# Shaping a nanobody against a mycobacterial DUF732 protein

A leucine near the end of a helix is the landmark of this site. Its hydrophobic side chain lies among serines, glutamines and charged residues, and all three CDR loops of the starting nanobody reach it. The target is a DUF732 domain-containing protein from a Mycobacterium species, and the sequence shown may be just one domain of it.

Target: MRTYVAILGYIMVGFTLAFHGAPTAQADEDSFVRSVQSLGFPQAPTNLKSIAQSACYYVKLNRDPDEVLGRIIRMTRAEPEQGRQFFRLAVDEFCPEFHGVAG

Starting nanobody: QVQLVESGGGLAQAGGSLRLSCAASGRTSSIYSMAWFRQPPGKEREFVAAGIWSKGSTYYADSVKGRFTISRDNAKNTVYLQMNSLKPEDTAVYYCAALLESGSGSNPYEFYWGQGTQVTVSS

A model of the two together, with the target as the first chain:
Amino acid sequence: MRTYVAILGYIMVGFTLAFHGAPTAQADEDSFVRSVQSLGFPQAPTNLKSIAQSACYYVKLNRDPDEVLGRIIRMTRAEPEQGRQFFRLAVDEFCPEFHGVAG
Amino acid sequence: QVQLVESGGGLAQAGGSLRLSCAASGRTSSIYSMAWFRQPPGKEREFVAAGIWSKGSTYYADSVKGRFTISRDNAKNTVYLQMNSLKPEDTAVYYCAALLESGSGSNPYEFYWGQGTQVTVSS
């Protein structure tokens, strides 16, 4: 680990300082959580991840994107545009093959 | 492309107050929101508060509602966190964060951190 000081430097630029290495799938999910919290979603991380994963579940079942957005708004109490921002980030994190479905 | 510098941390007594500042520089015209996070000793970083630049809307973690206020200086790209009724549980490194609109259709946001400022609240 001491011989990889430069790796820690890269992590500082792109993510919060990680003690031991390269970003993981968990680190990407933590970045998602911080982004949506900064958009005005103050819920706990586990709640936000669950809502996002649920949105992707229904997208994969070919549910109407407007219905999926409506569920996000109800579960988070968000304003409509705020809910759409959440939906975009959720798709890009958890089901990126459906990029654009959220509008 | 955005640099964030926090200041105003320090030592406070329980029941006291502190005001944190976060000055943004660089590509500040793309800032969509500014937020505060904190990392208590031995815990993961957690959300504290956010403010949406264009709408003035503010959002708070339940643990700080009614005690902390996020605000902004319209003339300076600076966000503040007024922390009142401080508790020992508020002891943490406080980080400013910025969410920028990228203008790209593929990833609409970029996220930037400050370096943090220590807040210590003693009993």

All structures and binding effects described here come from prediction rather than measurement. Residues are numbered sequentially along each chain, without an antibody numbering scheme.

The landmark is target Leu39, on a helix that also presents Arg34, Ser35, Gln37 and Ser38. The nanobody's framework residues Phe37, Phe47 and Trp113 rest against this stretch, while its loops extend to a second helical patch around Gln82, Gln85 and Leu89. Each candidate is built from the working design, the best so far, and is compared with it.

## The loops around target Leu39

The first candidate combines Y32H in CDR1 with N107S in CDR3, and it outperforms the starting nanobody in silico. Binder Tyr32 lies against target Leu39 and Gln85 and hydrogen-bonds to the latter, whereas the smaller histidine keeps only Leu39. Asn107 has no stable partner, and its serine replacement grazes target Asp92. Binder Leu99 also gains contact with target Ser35, and Pro108 with Leu89. Smaller side chains may let the loops settle closer, but neither mutation can be credited alone. Both enter the working design.

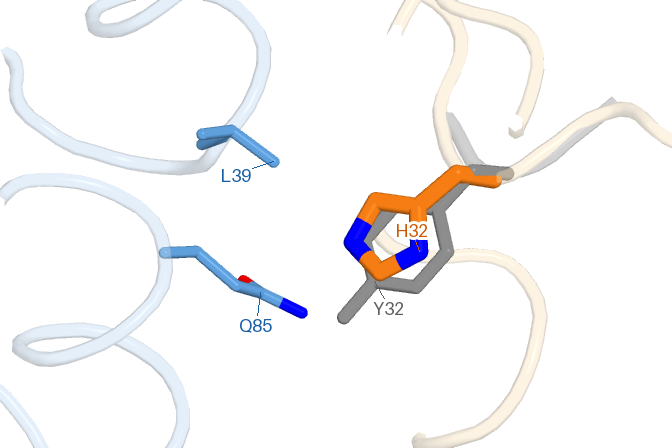
Y32H beside target Leu39 and Gln85, with the old side chain gray, the new one orange and target residues blue, as in all close-ups. Each close-up shows one of several predicted models, with close polar atoms joined by dashes; the text counts only contacts that most of the models share.

K55S, in CDR2, performs about as well as the working design in silico. The binder's lysine only brushes target Glu79, and serine has no lasting contact. Opposite charges can attract, but this pairing seems too loose to matter. Lys55 stays.

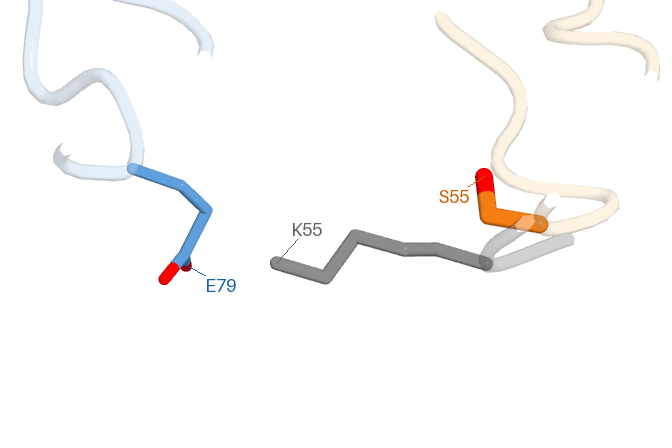
K55S near target Glu79.

With Y109L in CDR3, the candidate underperforms by a wide margin in silico. Binder Tyr109 spans target Leu39, Gln85 and Leu89, and it hydrogen-bonds to Gln85. Leucine has a shorter reach and no hydroxyl, which may leave this sequence poorly anchored. No reliable binding pose emerges to check that idea, and the tyrosine is retained.

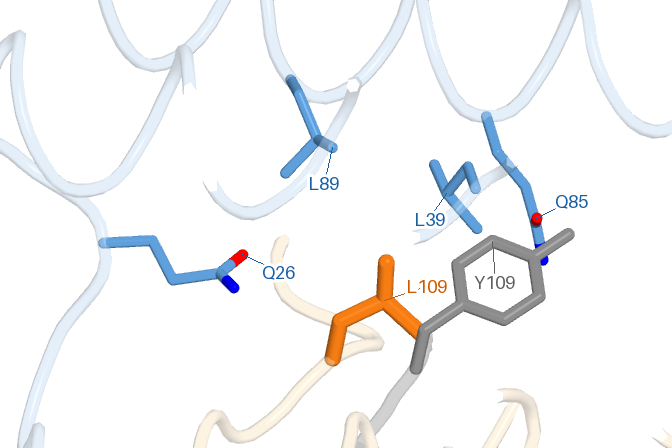
Y109L with target Leu39, Gln85 and Leu89.

The CDR1 mutation S33V heavily underperforms in silico. Binder Ser33 hydrogen-bonds to the backbone of target Ser38. Valine is only a little larger, but its branched hydrocarbon side chain cannot form such a bond. That is a plausible cause, although the model cannot place this candidate with confidence. The mutation is dropped.

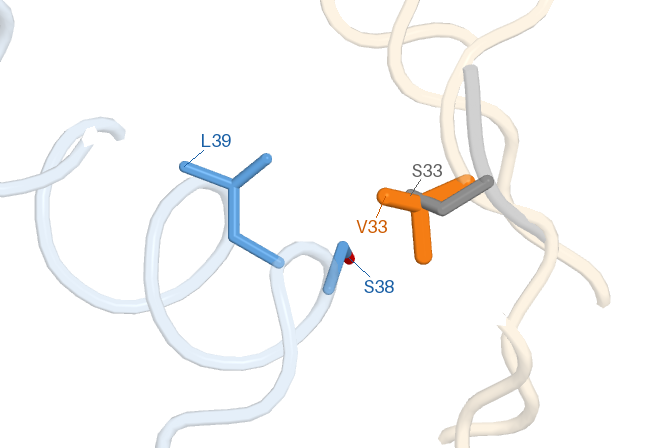
S33V, laid onto the earlier design's pose, beside target Ser38 and Leu39.

I52L, in CDR2, comes out roughly level with the working design in silico. The two side chains are hydrophobic isomers that branch at different points, and each rests on target Leu39. With the same contact and no clear gain, Ile52 remains.

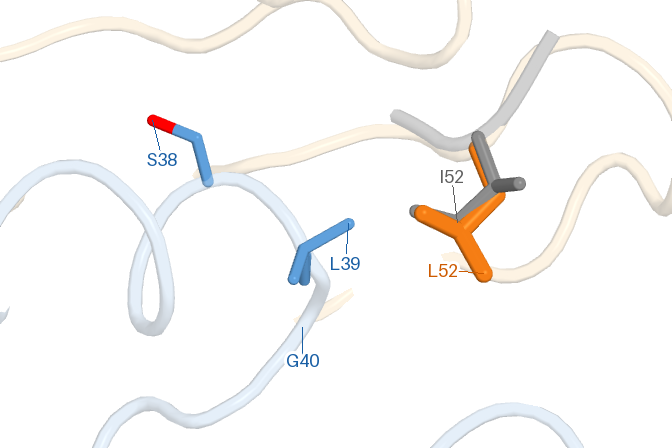
I52L next to target Ser38, Leu39 and Gly40.

## The flanks of the two helices

Changing CDR3 by S107D makes the candidate underperform sharply in silico. The serine's faint touch on target Asp92 disappears, and neighbouring binder Pro108 loses its contact with target Leu89. Repulsion between the two aspartates may push the loop away. Ser107 is kept.

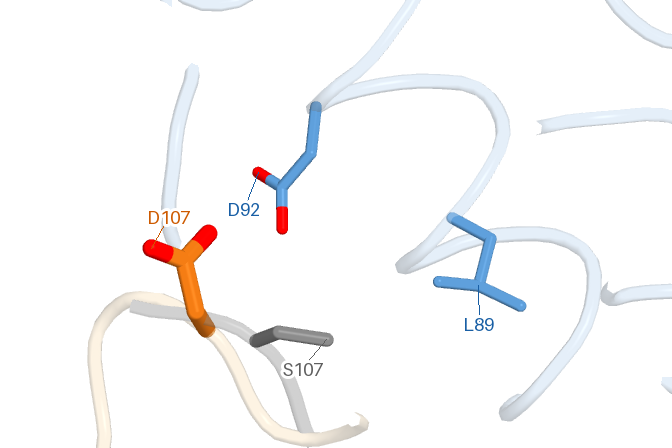
S107D near target Leu89 and Asp92.

A35D, in CDR1, also underperforms severely in silico. The methyl group of binder Ala35 sits against target Ser38. Aspartate probably brings too much bulk to this spot, along with a charge that is costly to shield from water. No dependable pose is available to confirm this, and the alanine stays.

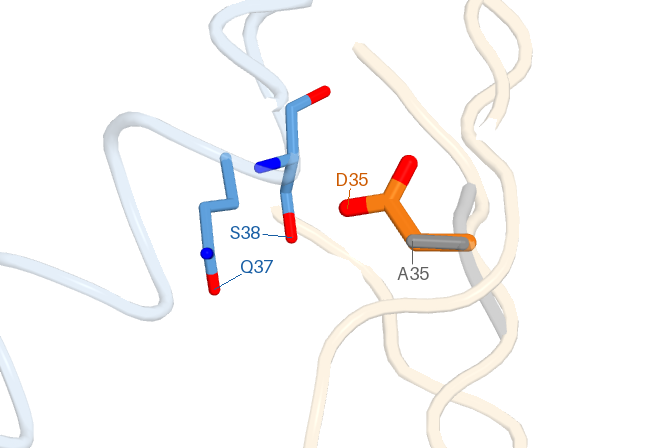
A35D, laid onto the earlier design's pose, with target Gln37 and Ser38.

The S107F candidate underperforms in silico. Where serine skims target Asp92, phenylalanine makes a hydrophobic contact with target Leu89. That looks attractive, but binder Pro108 loses its own hold on Leu89, so the ring may simply displace a useful neighbour. Both replacements for Ser107 cost this proline contact, and the serine again remains.

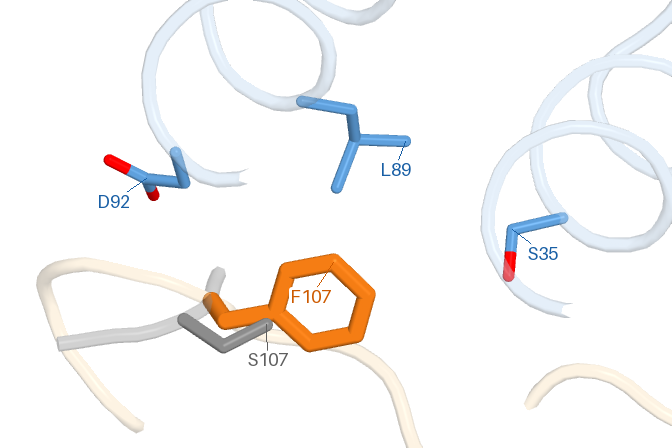
S107F among target Ser35, Leu89 and Asp92.

Further along CDR3, F111L outperforms the working design in silico. Binder Phe111 lies on target Arg34 and Ser35, while leucine touches only Arg34. The contacts alone do not explain the gain. A smaller nonpolar side chain may fit more easily against the hydrocarbon portion of the arginine. Leu111 is carried forward.

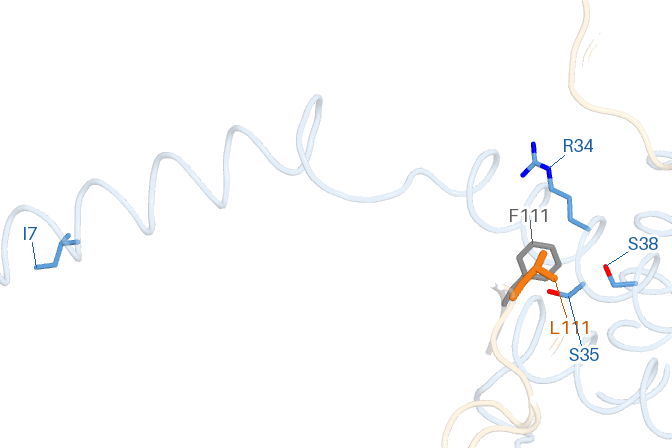
F111L facing target Arg34, Ser35 and Ser38.

## The rim of the site and the contact with target Ser38

On this new background, K55S again makes no clear difference in silico. As before, a marginal contact with target Glu79 vanishes when the binder's lysine becomes serine. The repeat supports the view that this charge contributes little, and Lys55 is left in place.

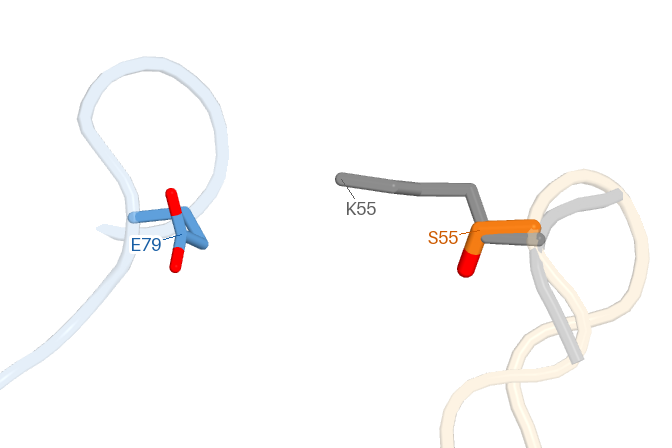
K55S with target Glu79.

L111W underperforms drastically in silico. It replaces the binder leucine resting on target Arg34 with the largest aromatic side chain, and the complex has no trustworthy pose. Since leucine also does better than phenylalanine, limited room beside this helix is a reasonable inference. The working design keeps Leu111.

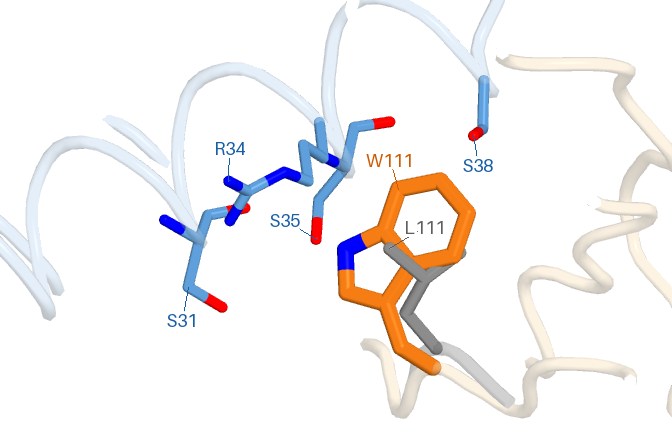
L111W, laid onto the earlier design's pose, near target Arg34, Ser35 and Ser38.

G105L, in CDR3, yields a candidate that greatly underperforms in silico. Both the glycine and the leucine make only glancing contact with target His99, but the nanobody shifts on the target. Glycine allows backbone angles that are unfavorable for other residues, so the loop may need it for shape. Gly105 is retained.

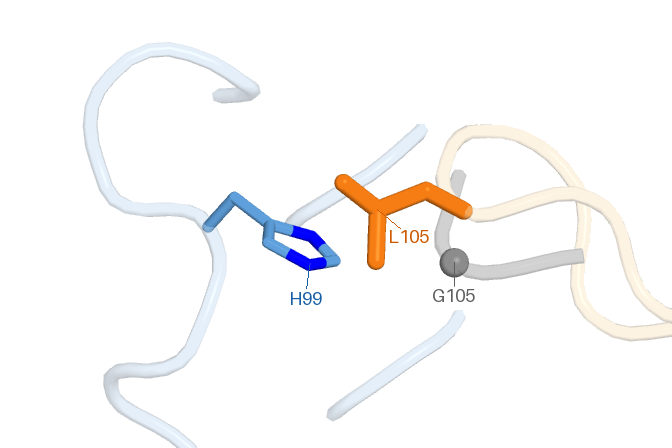
G105L near target His99.

In CDR1, S33H underperforms the working design in silico. Like serine, the histidine hydrogen-bonds to the backbone of target Ser38. It adds a bond to that residue's side chain and presses against both Ser38 and Leu39, but it does so in a different binding pose. Making room for the ring may cost more than these contacts return. Taken with the valine result, this suggests a position that is best both small and polar, and Ser33 stays.

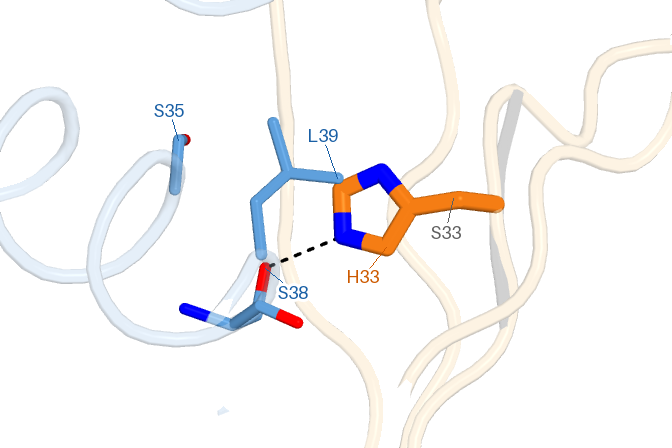
S33H with target Ser35, Ser38 and Leu39, the old binder laid onto the new pose.

## The patch from target Gln82 to Leu89

Y109L is now tested with Leu111 present, and it outperforms the working design in silico. Binder Leu109 gives up the tyrosine's contact with target Leu39 and its hydrogen bond to Gln85, lying instead along Gln85, Arg88 and Leu89. The pose shifts. Binder Glu101 gains a salt bridge to target Arg88, Ser33 a further hydrogen bond to Ser38, and Leu99 a contact with Leu89. In exchange, binder Phe47 leaves target Pro42, and Leu99 leaves Ser38.

The only sequence difference from the earlier Y109L candidate is F111L. Removing both rings perhaps lets CDR3 settle in a way that is unavailable while Phe111 remains. Leu109 joins the working design, showing that a mutation's predicted effect can reverse with its background.

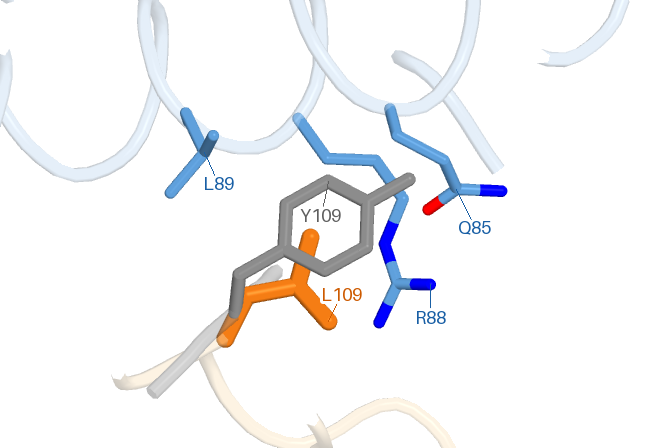
Y109L with target Gln85, Arg88 and Leu89, the old binder laid onto the new pose.

Repeated in this setting, I52L outperforms the working design in silico. Binder Ile52 contacts only target Leu39, whereas leucine now reaches Gln82 as well. Leucine branches farther from the backbone, and the shifted pose may bring the glutamine within its range. The once neutral mutation is adopted.

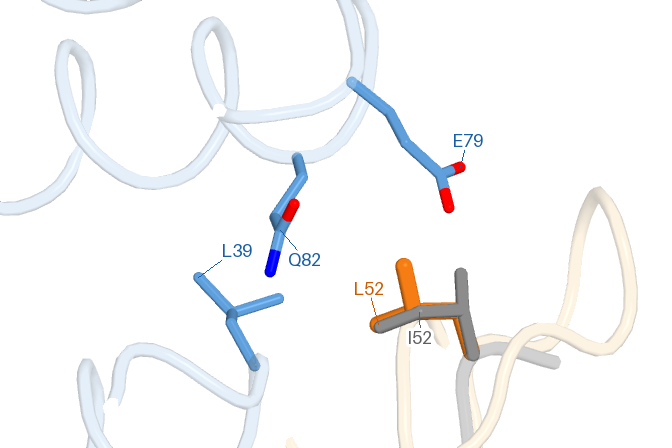
I52L among target Leu39, Glu79 and Gln82.

The H32L candidate, altered in CDR1, underperforms by a large margin in silico. In the current pose binder His32 leans on target Gln85, and leucine does the same, but binder Ser107 loses a backbone hydrogen bond to target Arg88. A compact, flat, polar ring may suit these surroundings better than a branched hydrocarbon, though the local contact does not reveal why. His32 is kept.

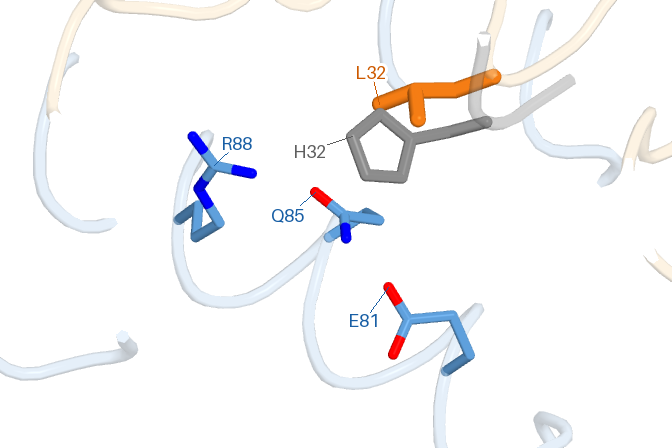
H32L beside target Glu81, Gln85 and Arg88.

## The base of CDR3 and the edge of CDR2

Together, L111N and Y112Q in CDR3 underperform steeply in silico. Binder Leu111 by now covers target Arg34, Ser35 and Ser38. Asparagine trades that packing for hydrogen bonds to the Arg34 backbone and to Ser38, while neither tyrosine nor glutamine at binder position 112 holds a steady contact.

The pose moves as well. Binder His32 swaps target Gln85 for Leu39, Phe47 regains Pro42, and Leu99 regains Ser38, while Ser33 loses Leu39 and Phe37 loses Ser38. The new hydrogen bonds may be a poor substitute for nonpolar packing, but the effects of the two mutations cannot be separated. Neither is kept.

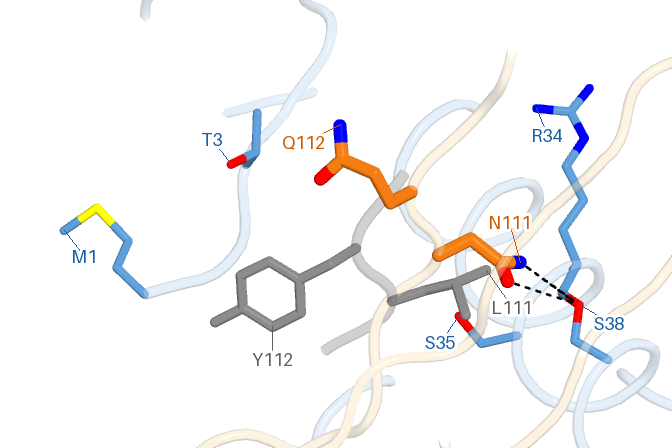
L111N and Y112Q with target Met1, Thr3, Arg34, Ser35 and Ser38.

Y59K, in CDR2, underperforms in silico. Binder Tyr59 lies over target Gly40 and hydrogen-bonds to Glu79 and Gln82. Lysine keeps the Gly40 contact but loses those bonds and forms no salt bridge with the glutamate. Binder Phe37 also loses contact with target Ser38. A rigid ring probably positions its polar group better than a flexible chain can, and Tyr59 stays.

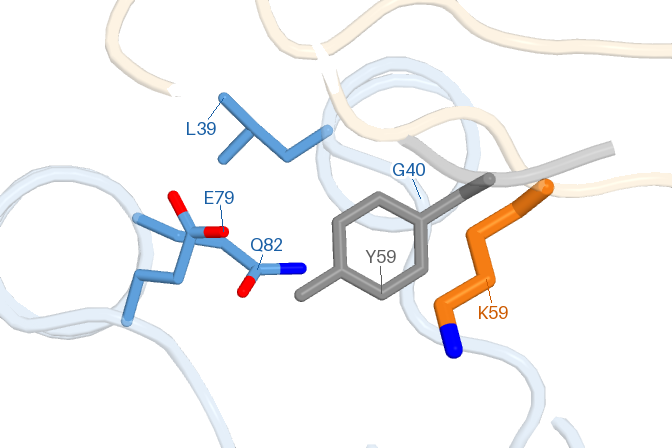
Y59K with target Leu39, Gly40, Glu79 and Gln82.

With Y112A in CDR3, the candidate underperforms in silico. Neither side chain engages the target consistently, yet binder Pro108 loses contact with target Asp92. Direct contacts at the mutated position offer no explanation, so the tyrosine may act by supporting the loop. It is retained.

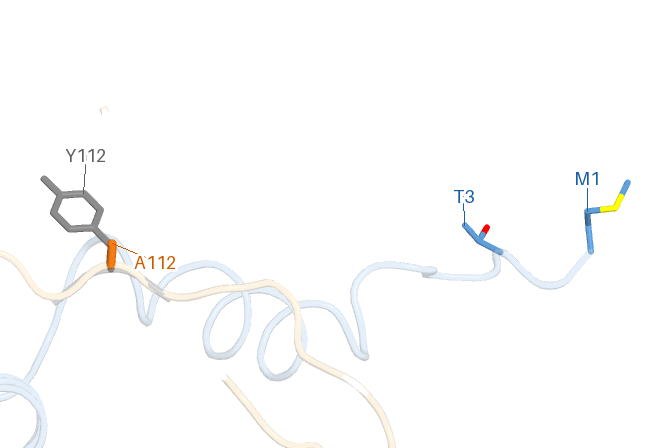
Y112A with target Met1 and Thr3.

## What the target asks of a binder

The best design carries Y32H, I52L, N107S, Y109L and F111L. It far outperforms the starting nanobody in silico, and its interface is predicted with confidence.

Final nanobody: QVQLVESGGGLAQAGGSLRLSCAASGRTSSIHSMAWFRQPPGKEREFVAAGLWSKGSTYYADSVKGRFTISRDNAKNTVYLQMNSLKPEDTAVYYCAALLESGSGSSPLELYWGQGTQVTVSS

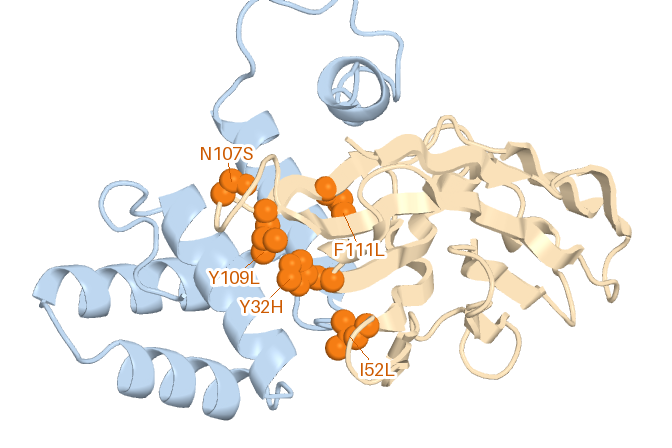
The final complex, with the target pale blue, the binder pale orange and side chains that differ from the start as orange spheres.

Along the helix from target Arg34 to Leu39, the predictions favor small side chains and medium-sized hydrophobic ones in the binder's loops. Ser33 hydrogen-bonds to target Ser38, Ala35 fits against it, Leu52 and Leu99 meet Leu39, and Leu111 covers Arg34, Ser35 and Ser38. The framework aromatics Phe37, Phe47 and Trp113 also line this helix, although they are never varied.

Across target Glu79 to Asp92, the predictions favor mixed chemistry. Binder Tyr59 bonds to Glu79 and Gln82, His32 rests on Gln85, and Glu101 pairs with Arg88. Leu109 fills in beside Arg88 and Leu89, but is favored only with Leu111 present, and Leu52 shows its advantage only after both are in place. Gly105, Ser107 and Tyr112 appear to support the shape of CDR3, while lysine and serine serve equally at position 55.

The predictions disfavor aspartate at binder positions 35 and 107, added bulk at 33, 105, 107 and 111, leucine at 32, lysine at 59 and alanine at 112. Extra contacts at a single residue are no guarantee of better predicted binding, so judge each mutation by how the whole nanobody sits, and retest it when its neighbours change.